# Fitting a minibinder to a Bifidobacterium nucleotidyltransferase

The surface this binder covers, on a nucleotidyltransferase family protein from Bifidobacterium, mixes several kinds of chemistry. A hydrophobic patch lies beside a polar cluster built around an arginine, with an exposed methionine to one side and a group of acidic residues along the edge. A 73-residue minibinder lies across it, using mainly its first and third helices. All structures and effects described here are computed predictions, and none has been measured.

Target sequence: MTIKLDNGKLASIVKQYGVAELYVFGSVARDEALPDSDVDLLYRLKPGATLGMLSRQQLIDDLQHLFGREVSLLSYDSLIRHAQKSRASRMFLEHITPDLIRIV

Starting binder: HNREFVEYLRRFFERFKRREEKLSEEFIRAMEELIRIVEESRELTEEQQEEVLDLMTLIYLFEANGIGFEGAF

Co-folded model of the target and the binder:
Amino acid sequence: MTIKLDNGKLASIVKQYGVAELYVFGSVARDEALPDSDVDLLYRLKPGATLGMLSRQQLIDDLQHLFGREVSLLSYDSLIRHAQKSRASRMFLEHITPDLIRIV
Amino acid sequence: HNREFVEYLRRFFERFKRREEKLSEEFIRAMEELIRIVEESRELTEEQQEEVLDLMTLIYLFEANGIGFEGAF
Repeated sequence: MTIKLDNGKLASIVKQYGVAELYVFGSVARDEALPDSDVDLLYRLKPGATLGMLSRQQLIDDLQHLFGREVSLLSYDSLIRHAQKSRASRMFLEHITPDLIRIV
Repeated sequence: HNREFVEYLRRFFERFKRREEKLSEEFIRAMEELIRIVEESRELTEEQQEEVLDLMTLIYLFEANGIGFEGAF
């Protein structure tokens, strides 16, 4: 199942939060998603931006409304940093990288 | 002060529990331990809050996707 994307609405939403890049991974990216599958998203912020408790939740809510599904947000830069220190994180990064689809 | 953030973390954790039918006891204990550590910590910056939320999400994604990274942290 393929998620329909409204690139104009998506770009408008993520711009409000300082998101520079957004990627899909997981079952949606592999075109293996079920109707109720979560959307797994990897984000990169503009330099100097942060995504704290309130803004992160607002972004999640906006994306869930847009996609009509539960979403998971994970920082790409954070994952890269953890991959330098943790074998599990490195294996996870290597696992998802071939499947990444940039949507912002 | 971390009280609001800890309350948020508990709600965030509850959402993970509702999303997955099967969560290992080790995952549950890891999440509870992370929340406890934050609760006992001094006030976190926004950047540190982001780091905690990213870590919780990463651990959840390992568990939810059955990738076999559980316990590797």

On the target, Phe25, Leu74, Leu79 and Phe92 form the hydrophobic patch, and Tyr43, Arg56, Ser75 and Ser78 the polar cluster. The binder's third helix spans both, while its first helix runs past the target's Met53 and Gln57 toward the acidic Asp38 and Glu70. Each mutant is made from the best design so far and compared with it.

## The tail and the first helix

Phe69Arg changes a residue in the binder's tail loop that only grazes the target's Ala88. The mutant and the starting design are predicted to bind about equally well. Arg69 finds no lasting partner, and the binder's Arg15 loses its hydrogen bond to the target's Gln57. Neither contact seems to matter much, and the replacement is not kept.

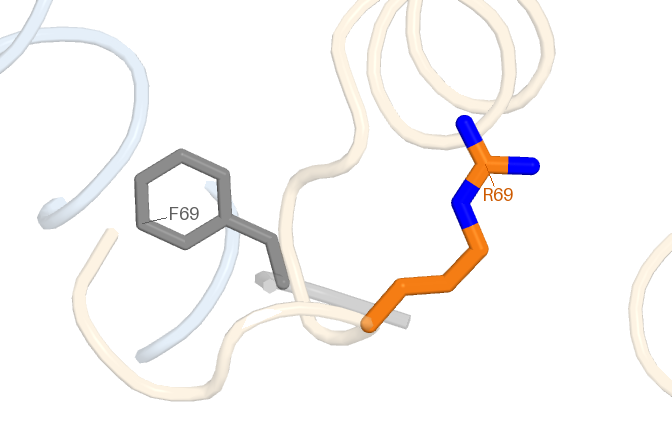
Phe69Arg, with the old binder laid onto the new pose and no target residue near enough to draw; close-ups show the old side chain in gray, the new in orange and target residues in blue. In every panel, a dashed line is a polar contact in that particular model; only those that persist from model to model count as bonds in the text.

Glu4Arg and Tyr8Gln come together in the first helix. Glu4 brushes the target's Met53, while Tyr8 rests against Met53 and Gln57 and hydrogen-bonds to the latter. The pair is expected to lower affinity for the target. The mutant cannot be placed reliably, so its contacts are unknown. Losing an aromatic ring over the methionine is a plausible cause, though Arg4 may share the blame.

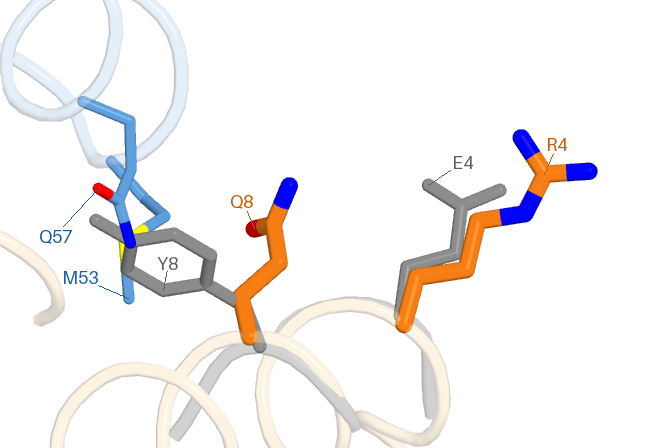
Tyr8Gln and Glu4Arg, with the target's Met53 and Gln57.

## The third helix

Phe12Val shrinks a first-helix residue that lightly touches the target's Arg56, Gln57 and Ile60. It comes with Asp54Lys in the third helix, where Asp54 forms a salt bridge with the target's Arg56, hydrogen-bonds to Tyr43 and the Ser75 backbone, and sits against Ser75 and Ser78. In the prediction, the change hurts binding badly, and no dependable pose emerges. A long, positive lysine probably suits a snug site beside an arginine poorly, but this mutant cannot separate that from the loss of Phe12.

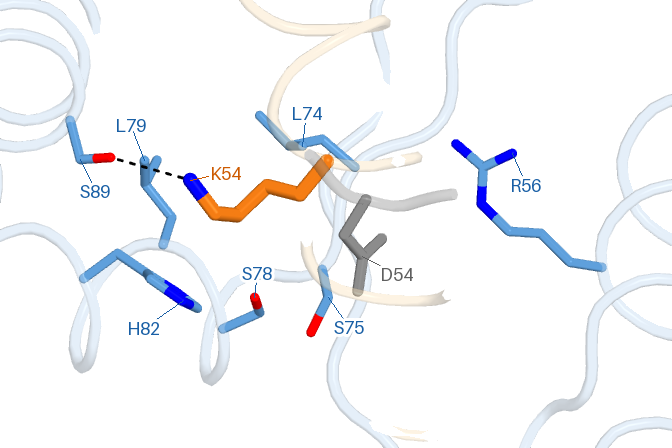
Asp54Lys, with the target's Arg56, Leu74, Ser75 and Ser78 among the surrounding residues.

Leu58Val alters the binder residue that nestles among the target's Leu74, Leu79 and Phe92. This mutant is expected to show much weaker binding than the starting design. Its placement is uncertain. Valine is still hydrophobic, but it is shorter and branches close to the backbone, so it probably cannot fill the same space and may also sit less comfortably in the helix.

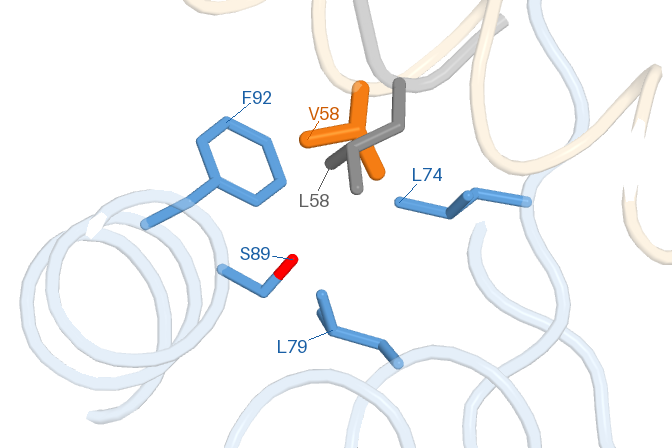
Leu58Val, with the target's Leu74, Leu79, Ser89 and Phe92.

Leu53Lys and Asp54Glu change neighbors on the binder. Leu53 leans on the target's Arg56, and Asp54 bridges to that same arginine from within the polar cluster. The forecast is for far looser binding, again without a trustworthy pose. Lysine would bring like charges together, while glutamate keeps the negative charge but may overreach the aspartate's partners. Either could be responsible.

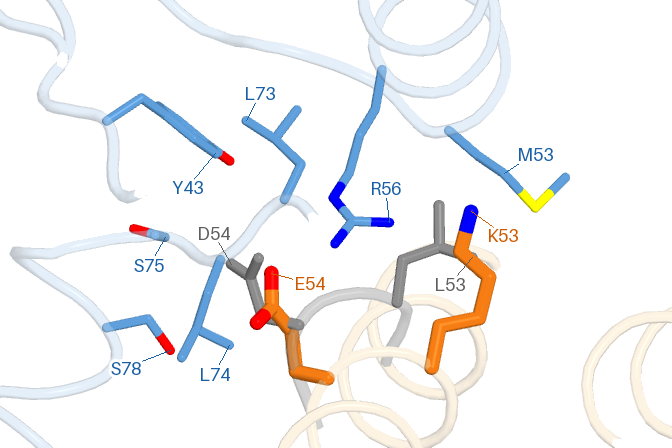
Asp54Glu and Leu53Lys, with target residues including Tyr43, Met53, Arg56 and Ser75.

## Around the target's Arg56

Phe12Val returns, now with Gln49Asn. The binder's Phe12 skims the target's Arg56, Gln57 and Ile60, and its Gln49 skims Gly52 and Met53. This mutant is predicted to bind more weakly than the starting design.

Neither shorter side chain holds on to the target. The third helix also loses contacts: Asp54 with the target's Tyr43, Thr57 with Arg56, and Leu61 with Phe25. One or both replacements may be shifting how the helices sit. The drop is milder than when Val12 came with Lys54, which hints that the lysine did harm of its own.

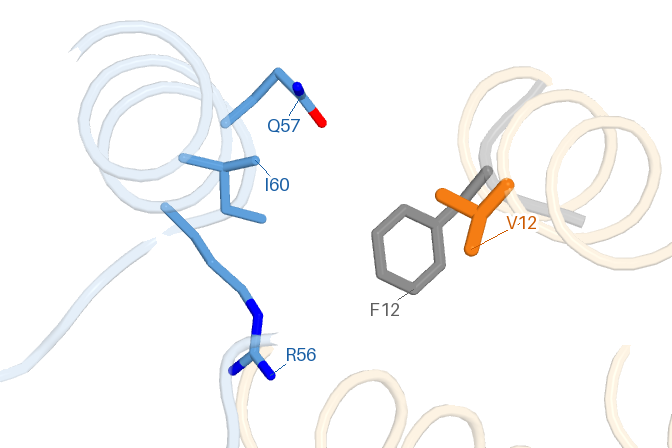
Phe12Val, with the target's Arg56, Gln57 and Ile60.

Phe12Asp changes that same lightly touching phenylalanine alone. It is expected to reduce affinity for the target. Asp12 makes no stable contact, even with the target's Arg56 nearby, and the binder's Arg19 loses a hydrogen bond to the target's Ser72. Every mutant that removes this ring fares worse, so its bulk may support the binder's shape more than its faint target contacts suggest.

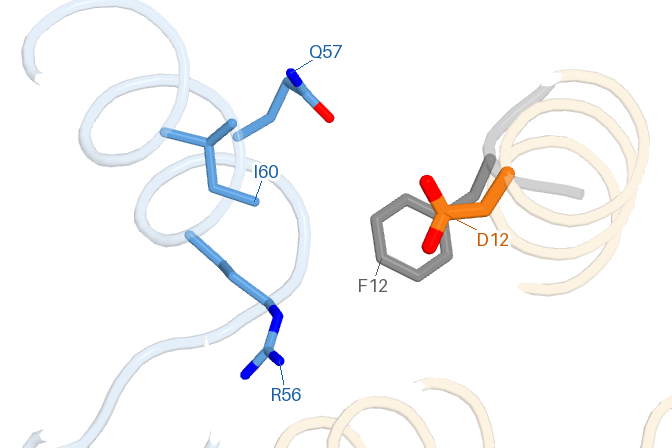
Phe12Asp, with the target's Arg56, Gln57 and Ile60.

Leu53Ser puts a small polar residue in place of the binder leucine that lies against the target's Arg56. The change is predicted to hurt binding severely, and the binder has no convincing placement. Arginine has a hydrocarbon stem beneath its charged tip, and leucine probably supplies a nonpolar surface for it that neither serine nor a charged residue matches.

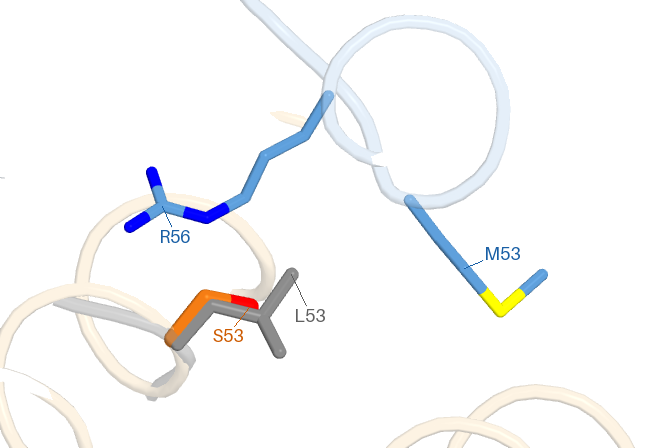
Leu53Ser, with the target's Met53 and Arg56.

## The hydrophobic patch and the polar cluster

Leu58Asn swaps the binder leucine among the target's Leu74, Leu79 and Phe92 for a polar residue of similar size. The mutant is expected to bind far more weakly than the starting design, and its pose is unresolved. An amide would likely give up its water here with little to bond to in return. Together with valine, this suggests the site needs both reach and hydrophobicity.

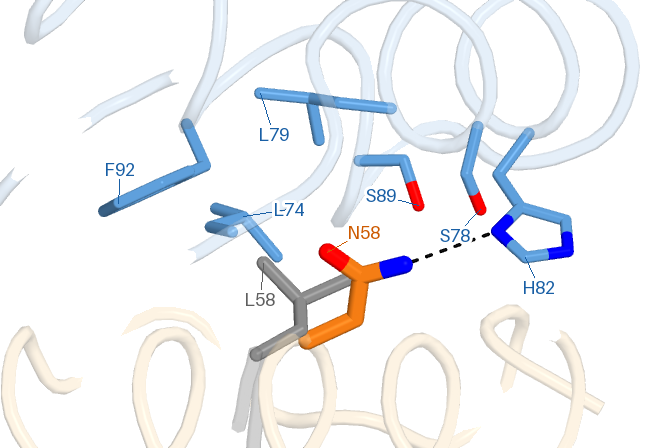
Leu58Asn, with target residues including Leu74, Leu79, His82 and Phe92.

Leu53Asp and Ile67Glu turn two nonpolar binder residues acidic. Leu53 lies against the target's Arg56, and Ile67, in the tail loop, against Phe92. The prediction is much looser binding, with no reliable pose. An opposite charge near Arg56 does not rescue this mutant. Since serine at binder position 53 is damaging by itself, losing the leucine could explain the result, leaving the cost of Glu67 unknown.

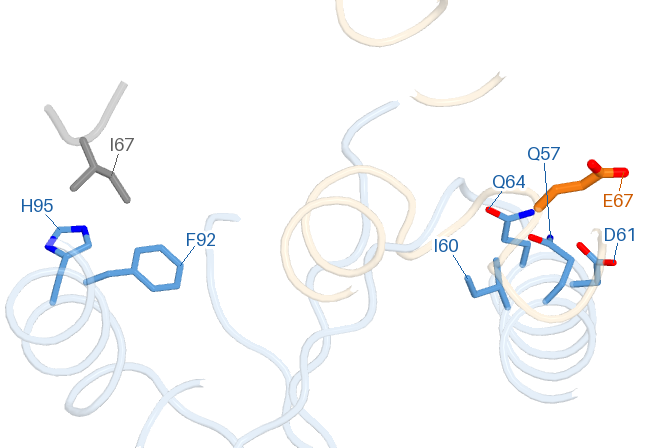
Ile67Glu, with the mutant laid onto the earlier design's pose and target residues including Gln57, Ile60, Phe92 and His95.

Asp54Asn keeps the shape of the binder's aspartate but removes its charge. Asp54 has the salt bridge to the target's Arg56, hydrogen bonds to Tyr43 and the Ser75 backbone, and close contact with Ser75 and Ser78. Against the starting design, this mutant is predicted to bind much more tightly. It becomes the best design so far.

Asn54 preserves those contacts, with a hydrogen bond to Arg56 replacing the salt bridge. Some hydrogen bonds disappear elsewhere, from the binder's Arg15 to the target's Gln57, Arg19 to the Val71 backbone, and Thr57 to Arg56. The likely advantage is that a neutral amide costs less to bury than a carboxylate and can donate hydrogen bonds as well as accept them. That also fits the poor showing of the mutants carrying lysine or glutamate here, both longer and charged.

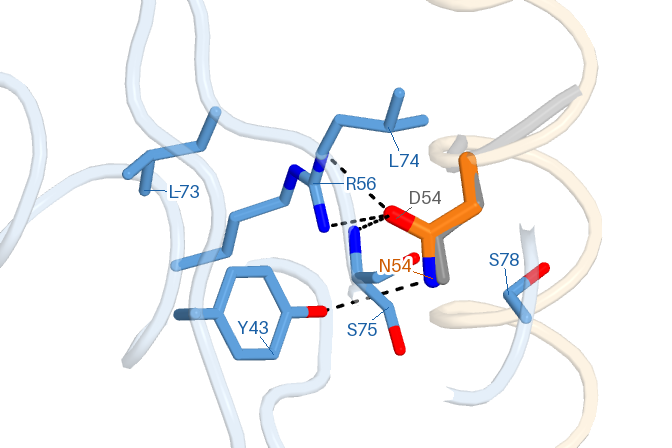
Asp54Asn, with target residues including Tyr43, Arg56, Ser75 and Ser78.

Glu21Pro and Phe62Ile are made on top of Asn54. Glu21 sits in a binder loop with no regular target contact, while Phe62, in the third helix, rests on the target's Ala88, Ser89 and Phe92. The pair is expected to raise affinity, and both are carried forward in the new best design so far.

Ile62 keeps Ala88 and Phe92 but lets go of Ser89, and Pro21 stays clear of the target. The first helix also changes partners. Its Arg15 gains a salt bridge to the target's Asp38 and loses a hydrogen bond to Gln64, while its Arg19 leaves Ser72 and gains the Asp36 backbone and Glu70. Proline may stiffen the loop, or isoleucine may fit more neatly, but neither is tested alone.

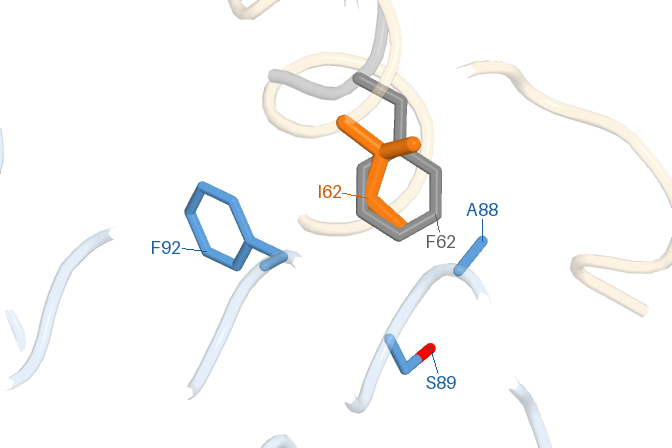
Phe62Ile, with the target's Ala88, Ser89 and Phe92.

## The rim and the outer face

Glu46Ala and Ala64Lys sit at opposite ends of the third helix. Glu46 hydrogen-bonds to the target's Thr50, and Ala64 has no consistent partner. The change is predicted to be about neutral for binding and is not kept. Ala46 only brushes Thr50 and Gly52, while Lys64 forms salt bridges with the target's Asp38 and Asp40. Meanwhile, the binder's Arg15 loses Asp38 and its Leu61 loses Phe25, so gains and losses may cancel.

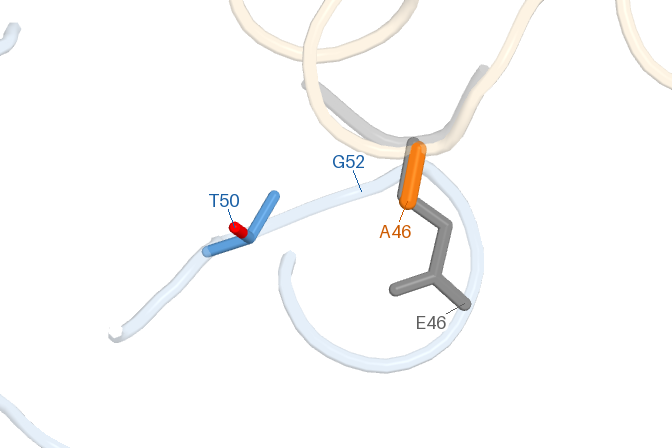
Glu46Ala, with the target's Thr50 and Gly52.

Ala64Lys alone lengthens that partnerless alanine while leaving Glu46 in place. The mutant is expected to bind on par with the best design so far, which stays unchanged. Lys64 again pairs with the target's Asp38 and Asp40. Salt bridges at an exposed edge compete with water, which may be why these add nothing. The matching outcomes also suggest that Glu46 is dispensable.

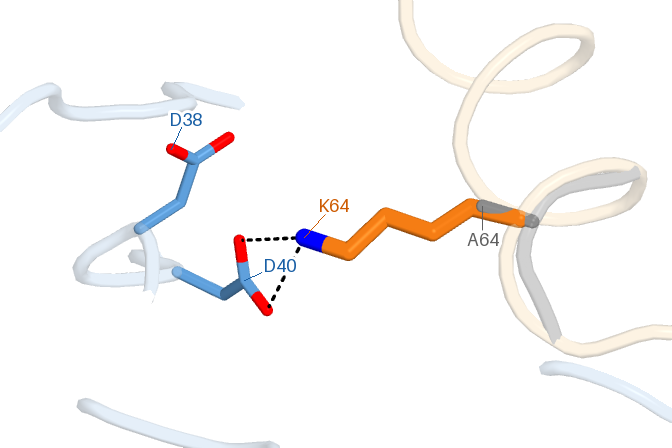
Ala64Lys, with the target's Asp38 and Asp40.

Gly68Ser adds a side chain in the binder's tail, where glycine just grazes the target's Ala88. Predicted binding is practically indistinguishable from that of the best design so far. Ser68 brushes the target's Arg87 and Ala88, apparently too lightly to matter, and is not adopted.

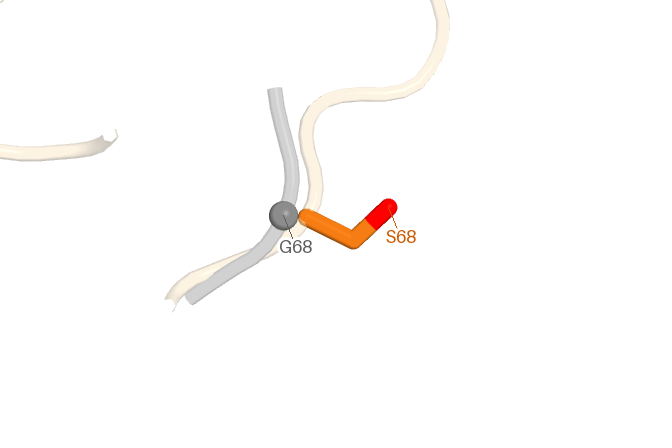
Gly68Ser, with no target residue close enough to draw.

Asn65Ser and Ala72Val change the end of the third helix and the tail. Asn65 makes glancing contact with the target's Phe92 and His95, and Ala72 with Ser86. This mutant and the best design so far are predicted to bind about the same. Ser65 settles against Phe92 and Val72 loses touch with the target, probably small changes either way. Neither is kept.

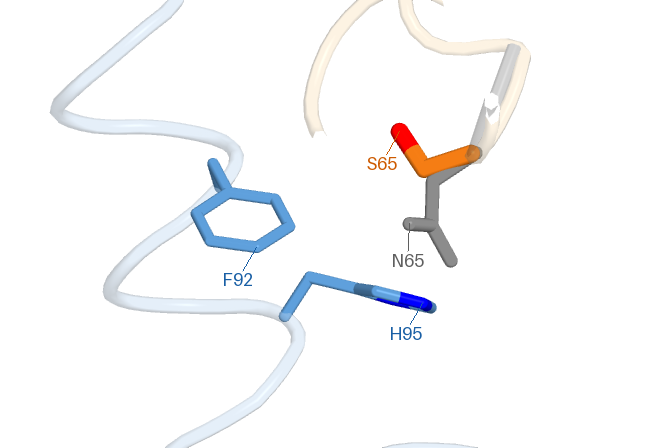
Asn65Ser, with the target's Phe92 and His95.

Glu33Ile replaces a residue in the binder's second helix that has no lasting contact with the target. It is expected to leave affinity essentially intact. Ile33 makes no such contact either, so the added hydrophobic surface presumably has nothing on the target to cover. Glu33 stays.

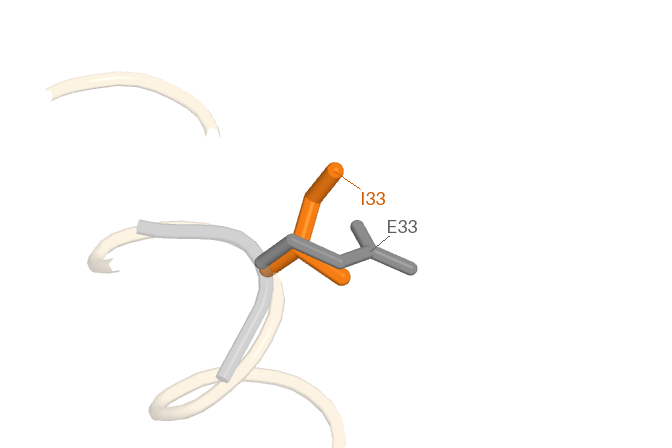
Glu33Ile, with no target residue within drawing range.

## Between the target's Leu74 and His82

Leu58Tyr puts a larger, aromatic side chain where the binder's leucine now touches the target's Leu74, Leu79, His82 and Phe92. The change is predicted to hurt binding and is not kept. Tyr58 stays against Leu74 and His82 and adds a hydrogen bond to the histidine, but it loses Leu79 and Phe92. The binder's Arg19 also stops lying against the target's Glu70. The new bond apparently cannot repay the lost hydrophobic fit.

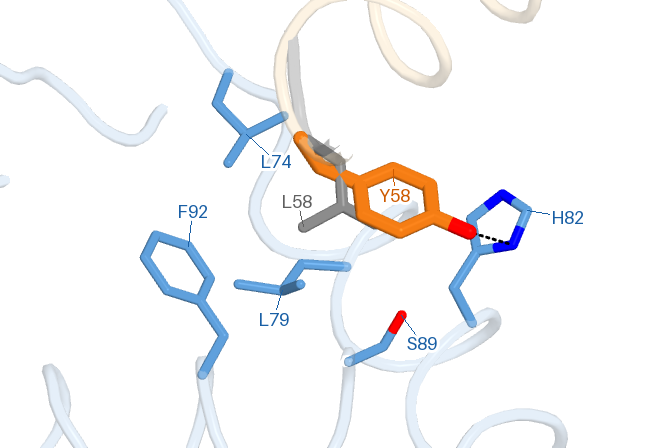
Leu58Tyr, with the target's Leu74, Leu79, His82, Ser89 and Phe92.

## What this target wants

The best design overall carries Glu21Pro, Asp54Asn and Phe62Ile. Its interface is modelled with confidence, and it is predicted to bind far better than the starting design.

Final binder: HNREFVEYLRRFFERFKRREPKLSEEFIRAMEELIRIVEESRELTEEQQEEVLNLMTLIYLIEANGIGFEGAF

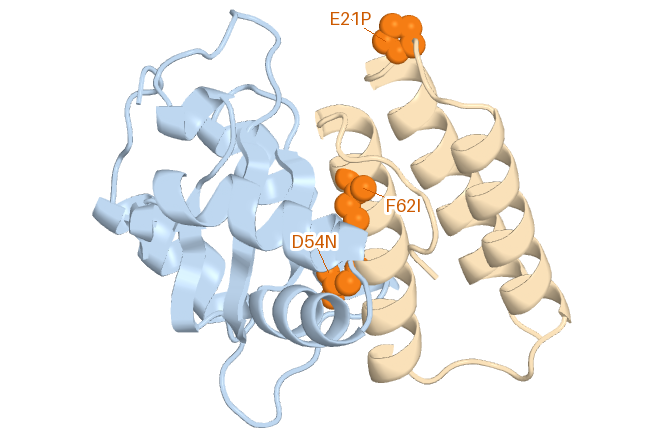
The final complex, with the target in pale blue, the binder in pale orange and the side chains that differ from the start as orange spheres.

The predictions favor an interface carried by the binder's third helix. Position 58 wants leucine in the hydrophobic patch, rather than a shorter, polar or aromatic substitute. Leu61, Ile62 and Ile67 extend that nonpolar cover around the target's Phe92, though their separate contributions are untested. Position 53 wants a hydrophobic side chain against the target's Arg56, and position 54 a compact, neutral amide that bonds to Tyr43, Arg56 and the Ser75 backbone.

In the first helix, the predictions favor keeping Phe12 and, less certainly, Tyr8. The binder's Arg15, Arg18 and Arg19 meet the target's acidic edge in the final model, but an extra lysine at position 64 brings no predicted gain, and the tail tolerates changes at positions 68, 69 and 72. Avoid charged side chains at binder positions 53 and 54, and avoid trading a close hydrophobic fit for a new polar contact.